Stepwise substitutions in a nanobody against the cytochrome b6-f complex iron-sulfur subunit

The target is the cytochrome b6-f complex iron-sulfur subunit from Erysipelotrichales, or possibly one domain of it.

Target sequence: MIKNRILATKELKLNCNQGKVIRYQGRLVAIYKDSQKRYFYFSPYCPHLKCVIEFNEKDQTWNCPCHGSIFDCYGHLVSGPSTKPLKRY

Starting nanobody, numbered sequentially along the chain: QVQLQESGGGLVQAGGSLRLSCTTSGRTSLILDVSWFRQAPGEEREFVGAIIPIINDTDYADSVKGRFTISRDNAKNTFYLQMNSLKTEDTAVYYCAARVLRRRPSPGDLRYWGQGTQVTVSS

Computed backbone of the complex, before any changes:
Amino acid sequence: MIKNRILATKELKLNCNQGKVIRYQGRLVAIYKDSQKRYFYFSPYCPHLKCVIEFNEKDQTWNCPCHGSIFDCYGHLVSGPSTKPLKRY
Amino acid sequence: QVQLQESGGGLVQAGGSLRLSCTTSGRTSLILDVSWFRQAPGEEREFVGAIIPIINDTDYADSVKGRFTISRDNAKNTFYLQMNSLKTEDTAVYYCAARVLRRRPSPGDLRYWGQGTQVTVSS
Repeated sequence: MIKNRILATKELKLNCNQGKVIRYQGRLVAIYKDSQKRYFYFSPYCPHLKCVIEFNEKDQTWNCPCHGSIFDCYGHLVSGPSTKPLKRY
Repeated sequence: QVQLQESGGGLVQAGGSLRLSCTTSGRTSLILDVSWFRQAPGEEREFVGAIIPIINDTDYADSVKGRFTISRDNAKNTFYLQMNSLKTEDTAVYYCAARVLRRRPSPGDLRYWGQGTQVTVSS
């Protein structure tokens, strides 16, 4: 039902302390806006087994839904099973 | 690779306007954002504003908000900084810079920079 690329991009307003995974130029990109209005871009694929991460606004973390790896909002590893941080653009 | 070049700088009276251009070349479809920075003599480089096409957003430093506007012309691969109501404090070298969606992400915040254009605001 949803025209995924157009609807996702049209509704993307990024407030401070928000992160989202979006499609750009045929690829997925994780984007985070911090409280100082700085933007950070990450590969959205968990380094463990490449599941796409999701942002948790309450905890200010990127979470892998497959095996439970957690990364902080700047992509640093918080807990495994990943042994590597999110890669930045 | 992306290359950026600024143009349009010059001397302007306080209260006047200038329009700077940032012409991009290379893999311009991969640009994630374009930011404008400025640096006055003896000072650190200061963020001015940014356009973030991936989320269709713009943002500005408080010191220029309401006076400066960033826009783009995709047909010309050019980003603009419209500077209105200029003050002597706006005197600086202005730089545009871009972050790019690369095939392989890497650690750190990597930007491609232009060479800068001088803006001088006289009273």

All structures and effects on binding described here come from computation rather than experiment.

The first step, R102S+P105S in the nanobody's CDR3, leaves predicted binding about the same. Position 102 hydrogen-bonds to target R27 through its backbone, so serine keeps that bond. Binder P105 rests against target S43, K87 and Y89, whereas serine reaches only K87, a loss that appears tolerable. The starting design remains the parent sequence, the best so far and the basis for the next step.

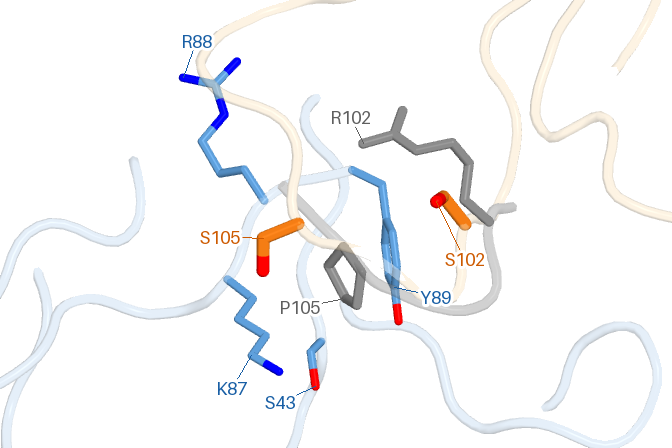
R102S+P105S near target S43, K87, R88 and Y89, with old side chains in gray, new ones in orange and target residues in blue. Each close-up shows one of several predicted models, with close polar atoms joined by dashes; some don't hold up in repeat predictions, and the text doesn't count them.

I54V+G108D is also predicted to bind about as tightly as the parent sequence. In CDR2, the shorter valine keeps contact with target I22 and Y24 but no longer reaches V29. In CDR3, G108 only grazes target R88 and Y89, and aspartate finds no lasting partner. Neither substitution is kept.

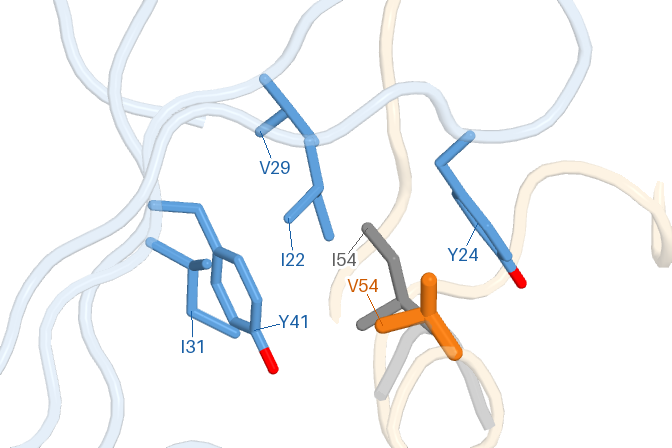
I54V with target I22, Y24, V29, I31 and Y41.

With L32D+R99S, the nanobody is predicted to bind far more weakly. In the parent sequence, L32 of CDR1 sits among target Y24, Y41 and Y89, while R99 of CDR3 lies against target Y41 and hydrogen-bonds to the backbone of Y39. The variant cannot be placed reliably. Burying a carboxylate among aromatic rings is probably costly, although shortening residue 99 may also contribute.

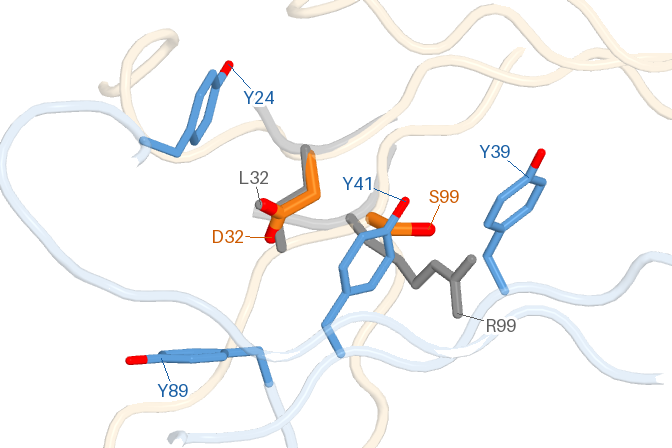
L32D+R99S laid onto the parent's pose, with target Y24, Y39, Y41 and Y89.

The I31V+R99Y variant is predicted to bind more weakly. Binder position 31 in CDR1 keeps its backbone hydrogen bond to target Y24. Tyrosine at 99 meets target Y41 and Y89 and bonds to the backbone of Y89 instead of Y39. Binder D59 gains salt bridges, but binder I55, L101 and R102 lose contacts with target Y39, V29 and R27, respectively, suggesting that the ring fits at the expense of the surrounding interface.

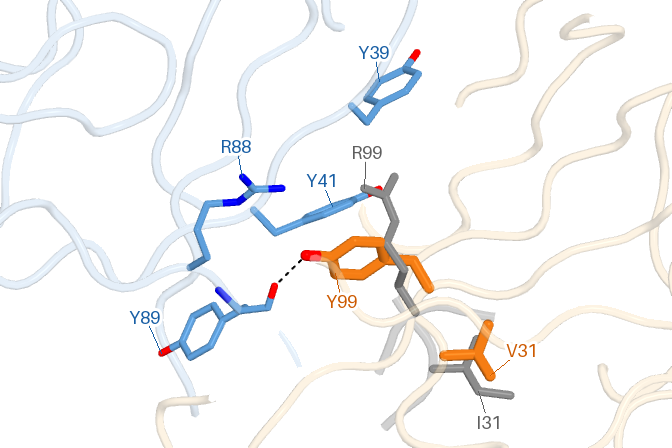
I31V+R99Y with target Y39, Y41, R88 and Y89.

L32F+R99N likewise gives weaker predicted binding. Phenylalanine retains leucine's tyrosine partners and adds target V29, while asparagine touches target Y41 without bonding to Y39. The pose shifts, and binder S29 and I31 lose their backbone hydrogen bonds to target Q25 and Y24. Extra bulk at 32 may displace CDR1, though the two substitutions cannot be separated.

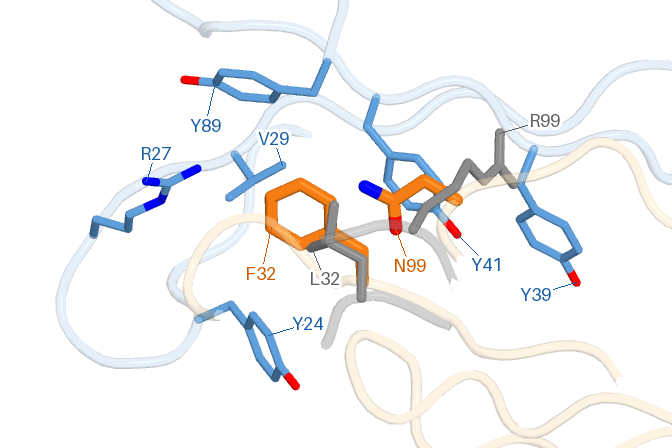
L32F+R99N with target Y24, R27, V29, Y39, Y41 and Y89.

Next, D59E+R99E is predicted to bind more weakly than the parent sequence. In CDR2, D59 simply lies against target K37, whereas the longer glutamate forms salt bridges with K33 and K37. Glutamate at 99 stays against target Y41 and removes a positive charge near R88, but loses the bond to the Y39 backbone. The cost at 99 may outweigh the improved charge pairing.

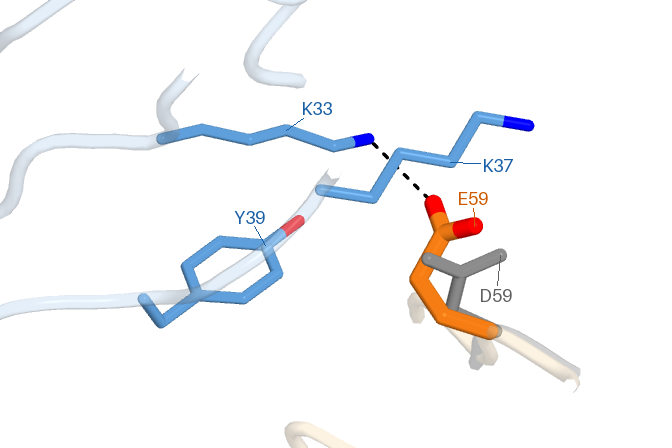
D59E with target K33, K37 and Y39.

Predicted binding is essentially unchanged by S106M+D109Q in CDR3. The hydrogen bond between binder position 106 and target R88 joins the two backbones and survives the change to methionine. Glutamine at 109 makes fuller contact with target R88 than aspartate does, and binder D59 gains bonds to target K33 and Y39, without evident benefit. The parent sequence stands.

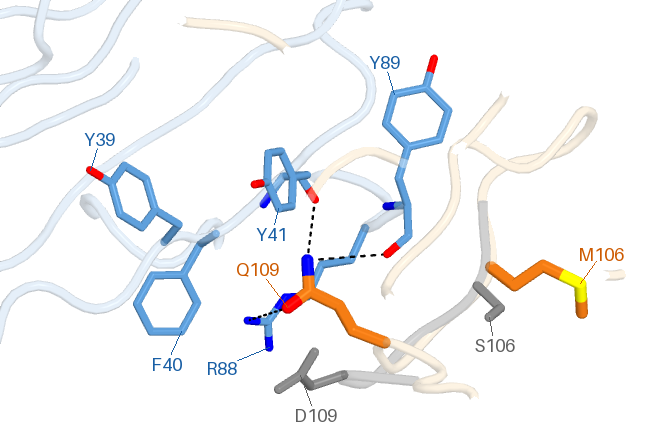
S106M+D109Q with target Y39, F40, Y41, R88 and Y89.

The CDR1 pair L32I+D33I is predicted to bind far more weakly, and no dependable binding mode emerges. Binder D33 normally lies against target Y41 and hydrogen-bonds to it. An isoleucine side chain cannot make that bond, and at 32 its branching near the backbone may fit the target tyrosines poorly. Either change could be responsible.

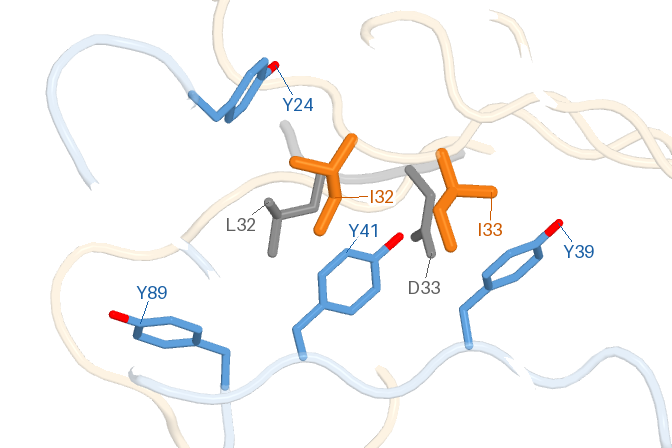
L32I+D33I with target Y24, Y39, Y41 and Y89.

For L32W+S106E, predicted binding is again far weaker, with the nanobody's placement uncertain. Tryptophan may be too large for the space leucine fills among target Y24, Y41 and Y89. Binder position 106 bonds through its backbone and has already tolerated methionine, which makes 32 the likelier cause without excluding an effect of the glutamate.

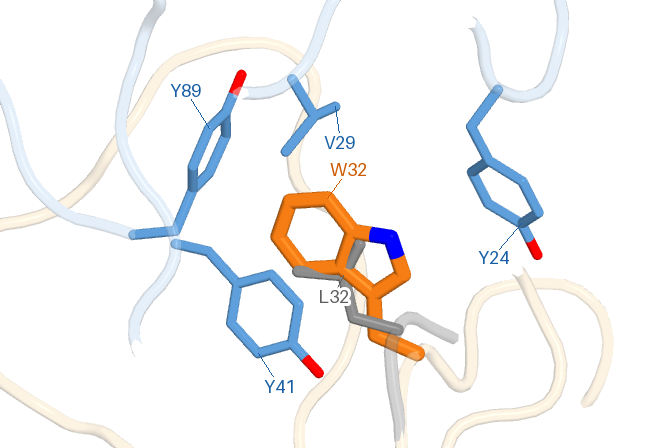
L32W with target Y24, V29, Y41 and Y89.

R99S+S106T is predicted to bind more weakly. Serine at 99 still touches target Y41 but gives up the bond to Y39, and threonine at 106 loses the backbone pairing with target R88. New salt bridges from binder D59 apparently do not compensate. The decline is milder than with L32D+R99S, suggesting that L32D contributes to that larger loss.

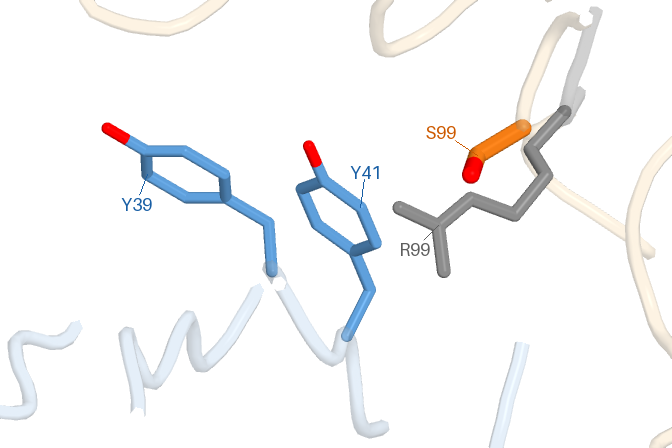
R99S with target Y39 and Y41.

With G108E+L110I in CDR3, the nanobody is predicted to bind more tightly, and this variant becomes the parent sequence. Both positions are peripheral: E108 only brushes target R88, much as glycine does, and I110 makes marginal contact with target Y89 where leucine has no stable partner. These contacts do not explain the gain. Binder R102 acquires a hydrogen bond to the backbone of target R88, so an indirect effect on loop shape is possible.

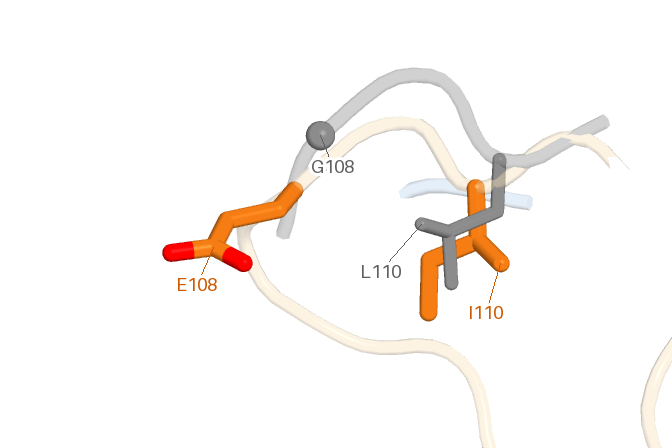
G108E+L110I, with no target residue close enough to be drawn.

L101D+D109Q is predicted to bind far more weakly than the new parent sequence. L101 in CDR3 nestles against target R27, V29 and Y89 and makes a backbone hydrogen bond to R27. Aspartate forms a salt bridge with R27 but loses that hydrogen bond and the V29 contact, and CDR1 loses contacts with target Y24 and Q25. Binder Q109 now touches target F40. Since D109Q is tolerated in an earlier step, removing the hydrophobic leucine is the likelier cause.

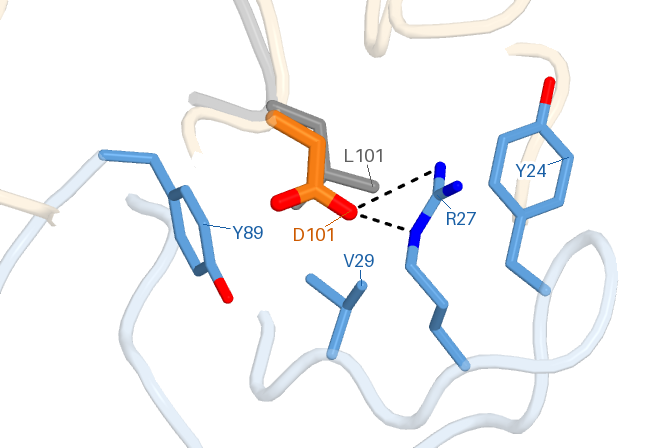
L101D with target Y24, R27, V29 and Y89.

The step I52W+R102F weakens predicted binding. Tryptophan in CDR2 contacts target Y39, as isoleucine does. Binder R102 hydrogen-bonds to target R27 and R88 and lies along Y89, whereas phenylalanine merely skims Y89. CDR1 also loses contacts with target Q25 and Y89. Either aromatic replacement might disturb the fit.

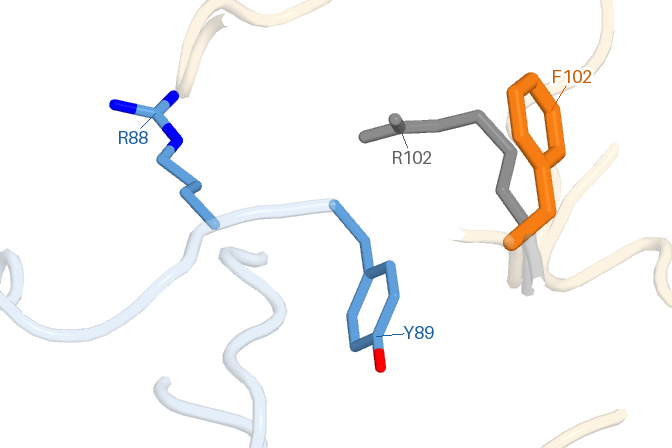
R102F with target R88 and Y89.

I31F+R102G is predicted to bind about as tightly as the parent sequence and is not carried forward. The two positions keep their backbone hydrogen bonds, to target Y24 and R27 respectively, although glycine gives up arginine's contacts with target R88 and Y89. The side chain at 102 thus seems dispensable, which casts doubt on its bond to R88 as the reason for the gain with G108E+L110I.

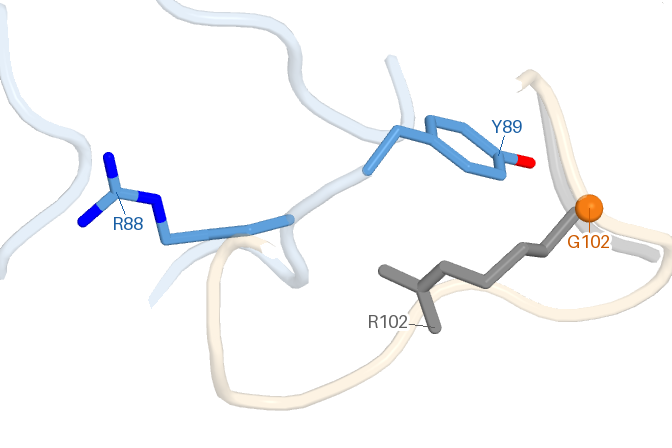
R102G with target R88 and Y89.

R99M+P105M yields far weaker predicted binding and no reliable model of the complex. Methionine cannot reproduce arginine's hydrogen bond to the backbone of target Y39. At 105, it replaces a compact, rigid ring seated against target S43, K87 and Y89. Because serine is tolerated there, added bulk or the accompanying change at 99 is a more plausible cause than loss of proline alone.

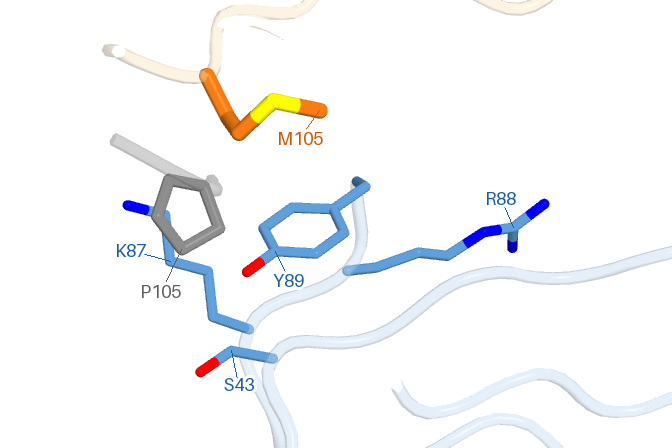
P105M with target S43, K87, R88 and Y89.

The D59E+R99V variant is predicted to bind more tightly and becomes the parent sequence. Binder E59 keeps the contact with target K37 and adds a salt bridge to K33. Valine at 99 loses the bond to target Y39 but sits against both Y41 and Y89. The contrast with D59E+R99E suggests that a small hydrophobic residue suits this aromatic surface better than a carboxylate, although the two steps have different parents.

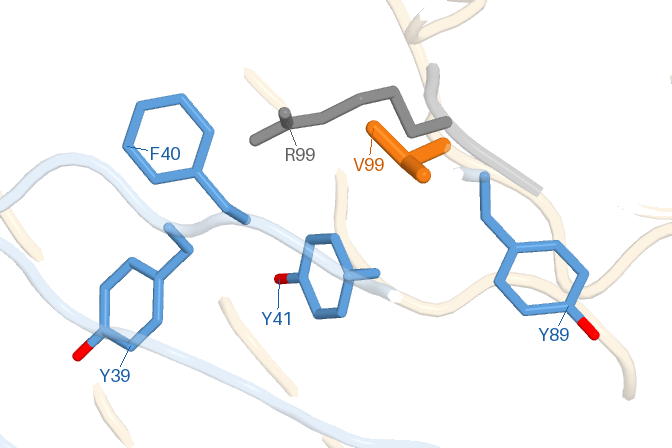
R99V with target Y39, F40, Y41 and Y89.

V99R+R103D is predicted to bind more tightly still, and both substitutions are adopted. The restored arginine gives up valine's contact with target Y89 and recovers the bond to the Y39 backbone. In CDR3, R103 makes only glancing contact with the like-charged target R27, whereas aspartate forms a salt bridge with it. This charge reversal plausibly helps, though it is not tested alone, and valine at 99 is evidently not required.

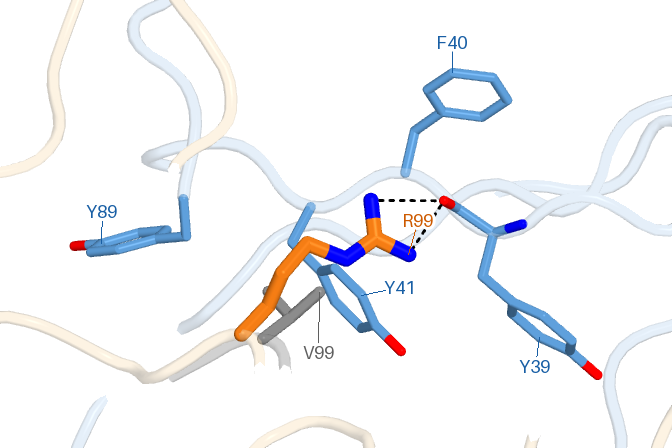
V99R with target Y39, F40, Y41 and Y89.

With L101R+S106W, the nanobody is predicted to bind far more weakly, so the parent sequence is retained. Arginine at 101 places a positive charge beside target R27 and loses both the backbone bond to it and the contact with V29. Tryptophan at 106 leans on target H76 and R88 but forfeits the backbone pairing with R88. Binder L32 and R102 also lose contacts with target Y24 and R27. Repulsion and crowding may both contribute.

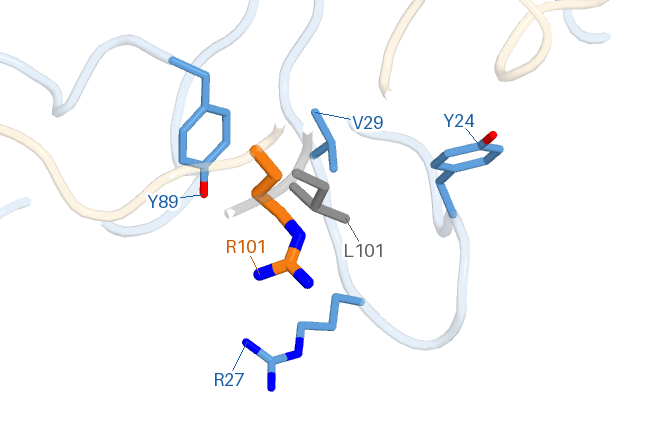
L101R with target Y24, R27, V29 and Y89.

The best design overall carries D59E+R103D+G108E+L110I. It is predicted to bind far more tightly than the starting nanobody, and its interface is modelled with confidence.

Final sequence: QVQLQESGGGLVQAGGSLRLSCTTSGRTSLILDVSWFRQAPGEEREFVGAIIPIINDTEYADSVKGRFTISRDNAKNTFYLQMNSLKTEDTAVYYCAARVLRDRPSPEDIRYWGQGTQVTVSS

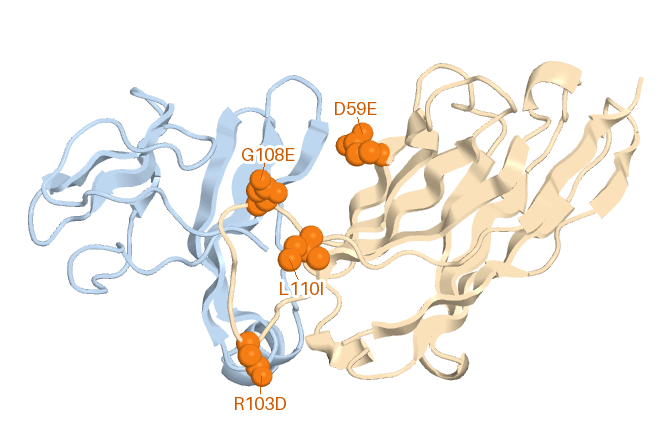
The whole final complex, with the target in pale blue, the binder in pale orange and side chains that differ from the start as orange spheres.

Against this target, the predictions favor medium-sized aliphatic side chains on the surface formed by target Y24, V29, Y41 and Y89. Binder L32 and L101 fill this role, and every variant that replaces either is predicted to bind more weakly, although always alongside a second substitution. Binder D33 adds a hydrogen bond to target Y41, while binder I52, I54 and I55 extend the hydrophobic contact over target L12, I22, Y24 and Y39. At binder position 99, the favored designs carry arginine, which reaches the target backbone, or valine in combination with E59.

Around this core, the predictions favor acidic residues facing the target's basic ones: binder D57 and E59 pair with target K33, binder D103 with target R27, and binder D109 with target R88. Binder E108 and I110 help as a pair, for unclear reasons. Binder positions 31, 102 and 106 make backbone hydrogen bonds, and the replacements tolerated there preserve them. The changes to avoid appear to be charge or extra bulk at 32, charge of either sign at 101, short polar or acidic residues at 99, and salt bridges gained at the expense of the hydrophobic core.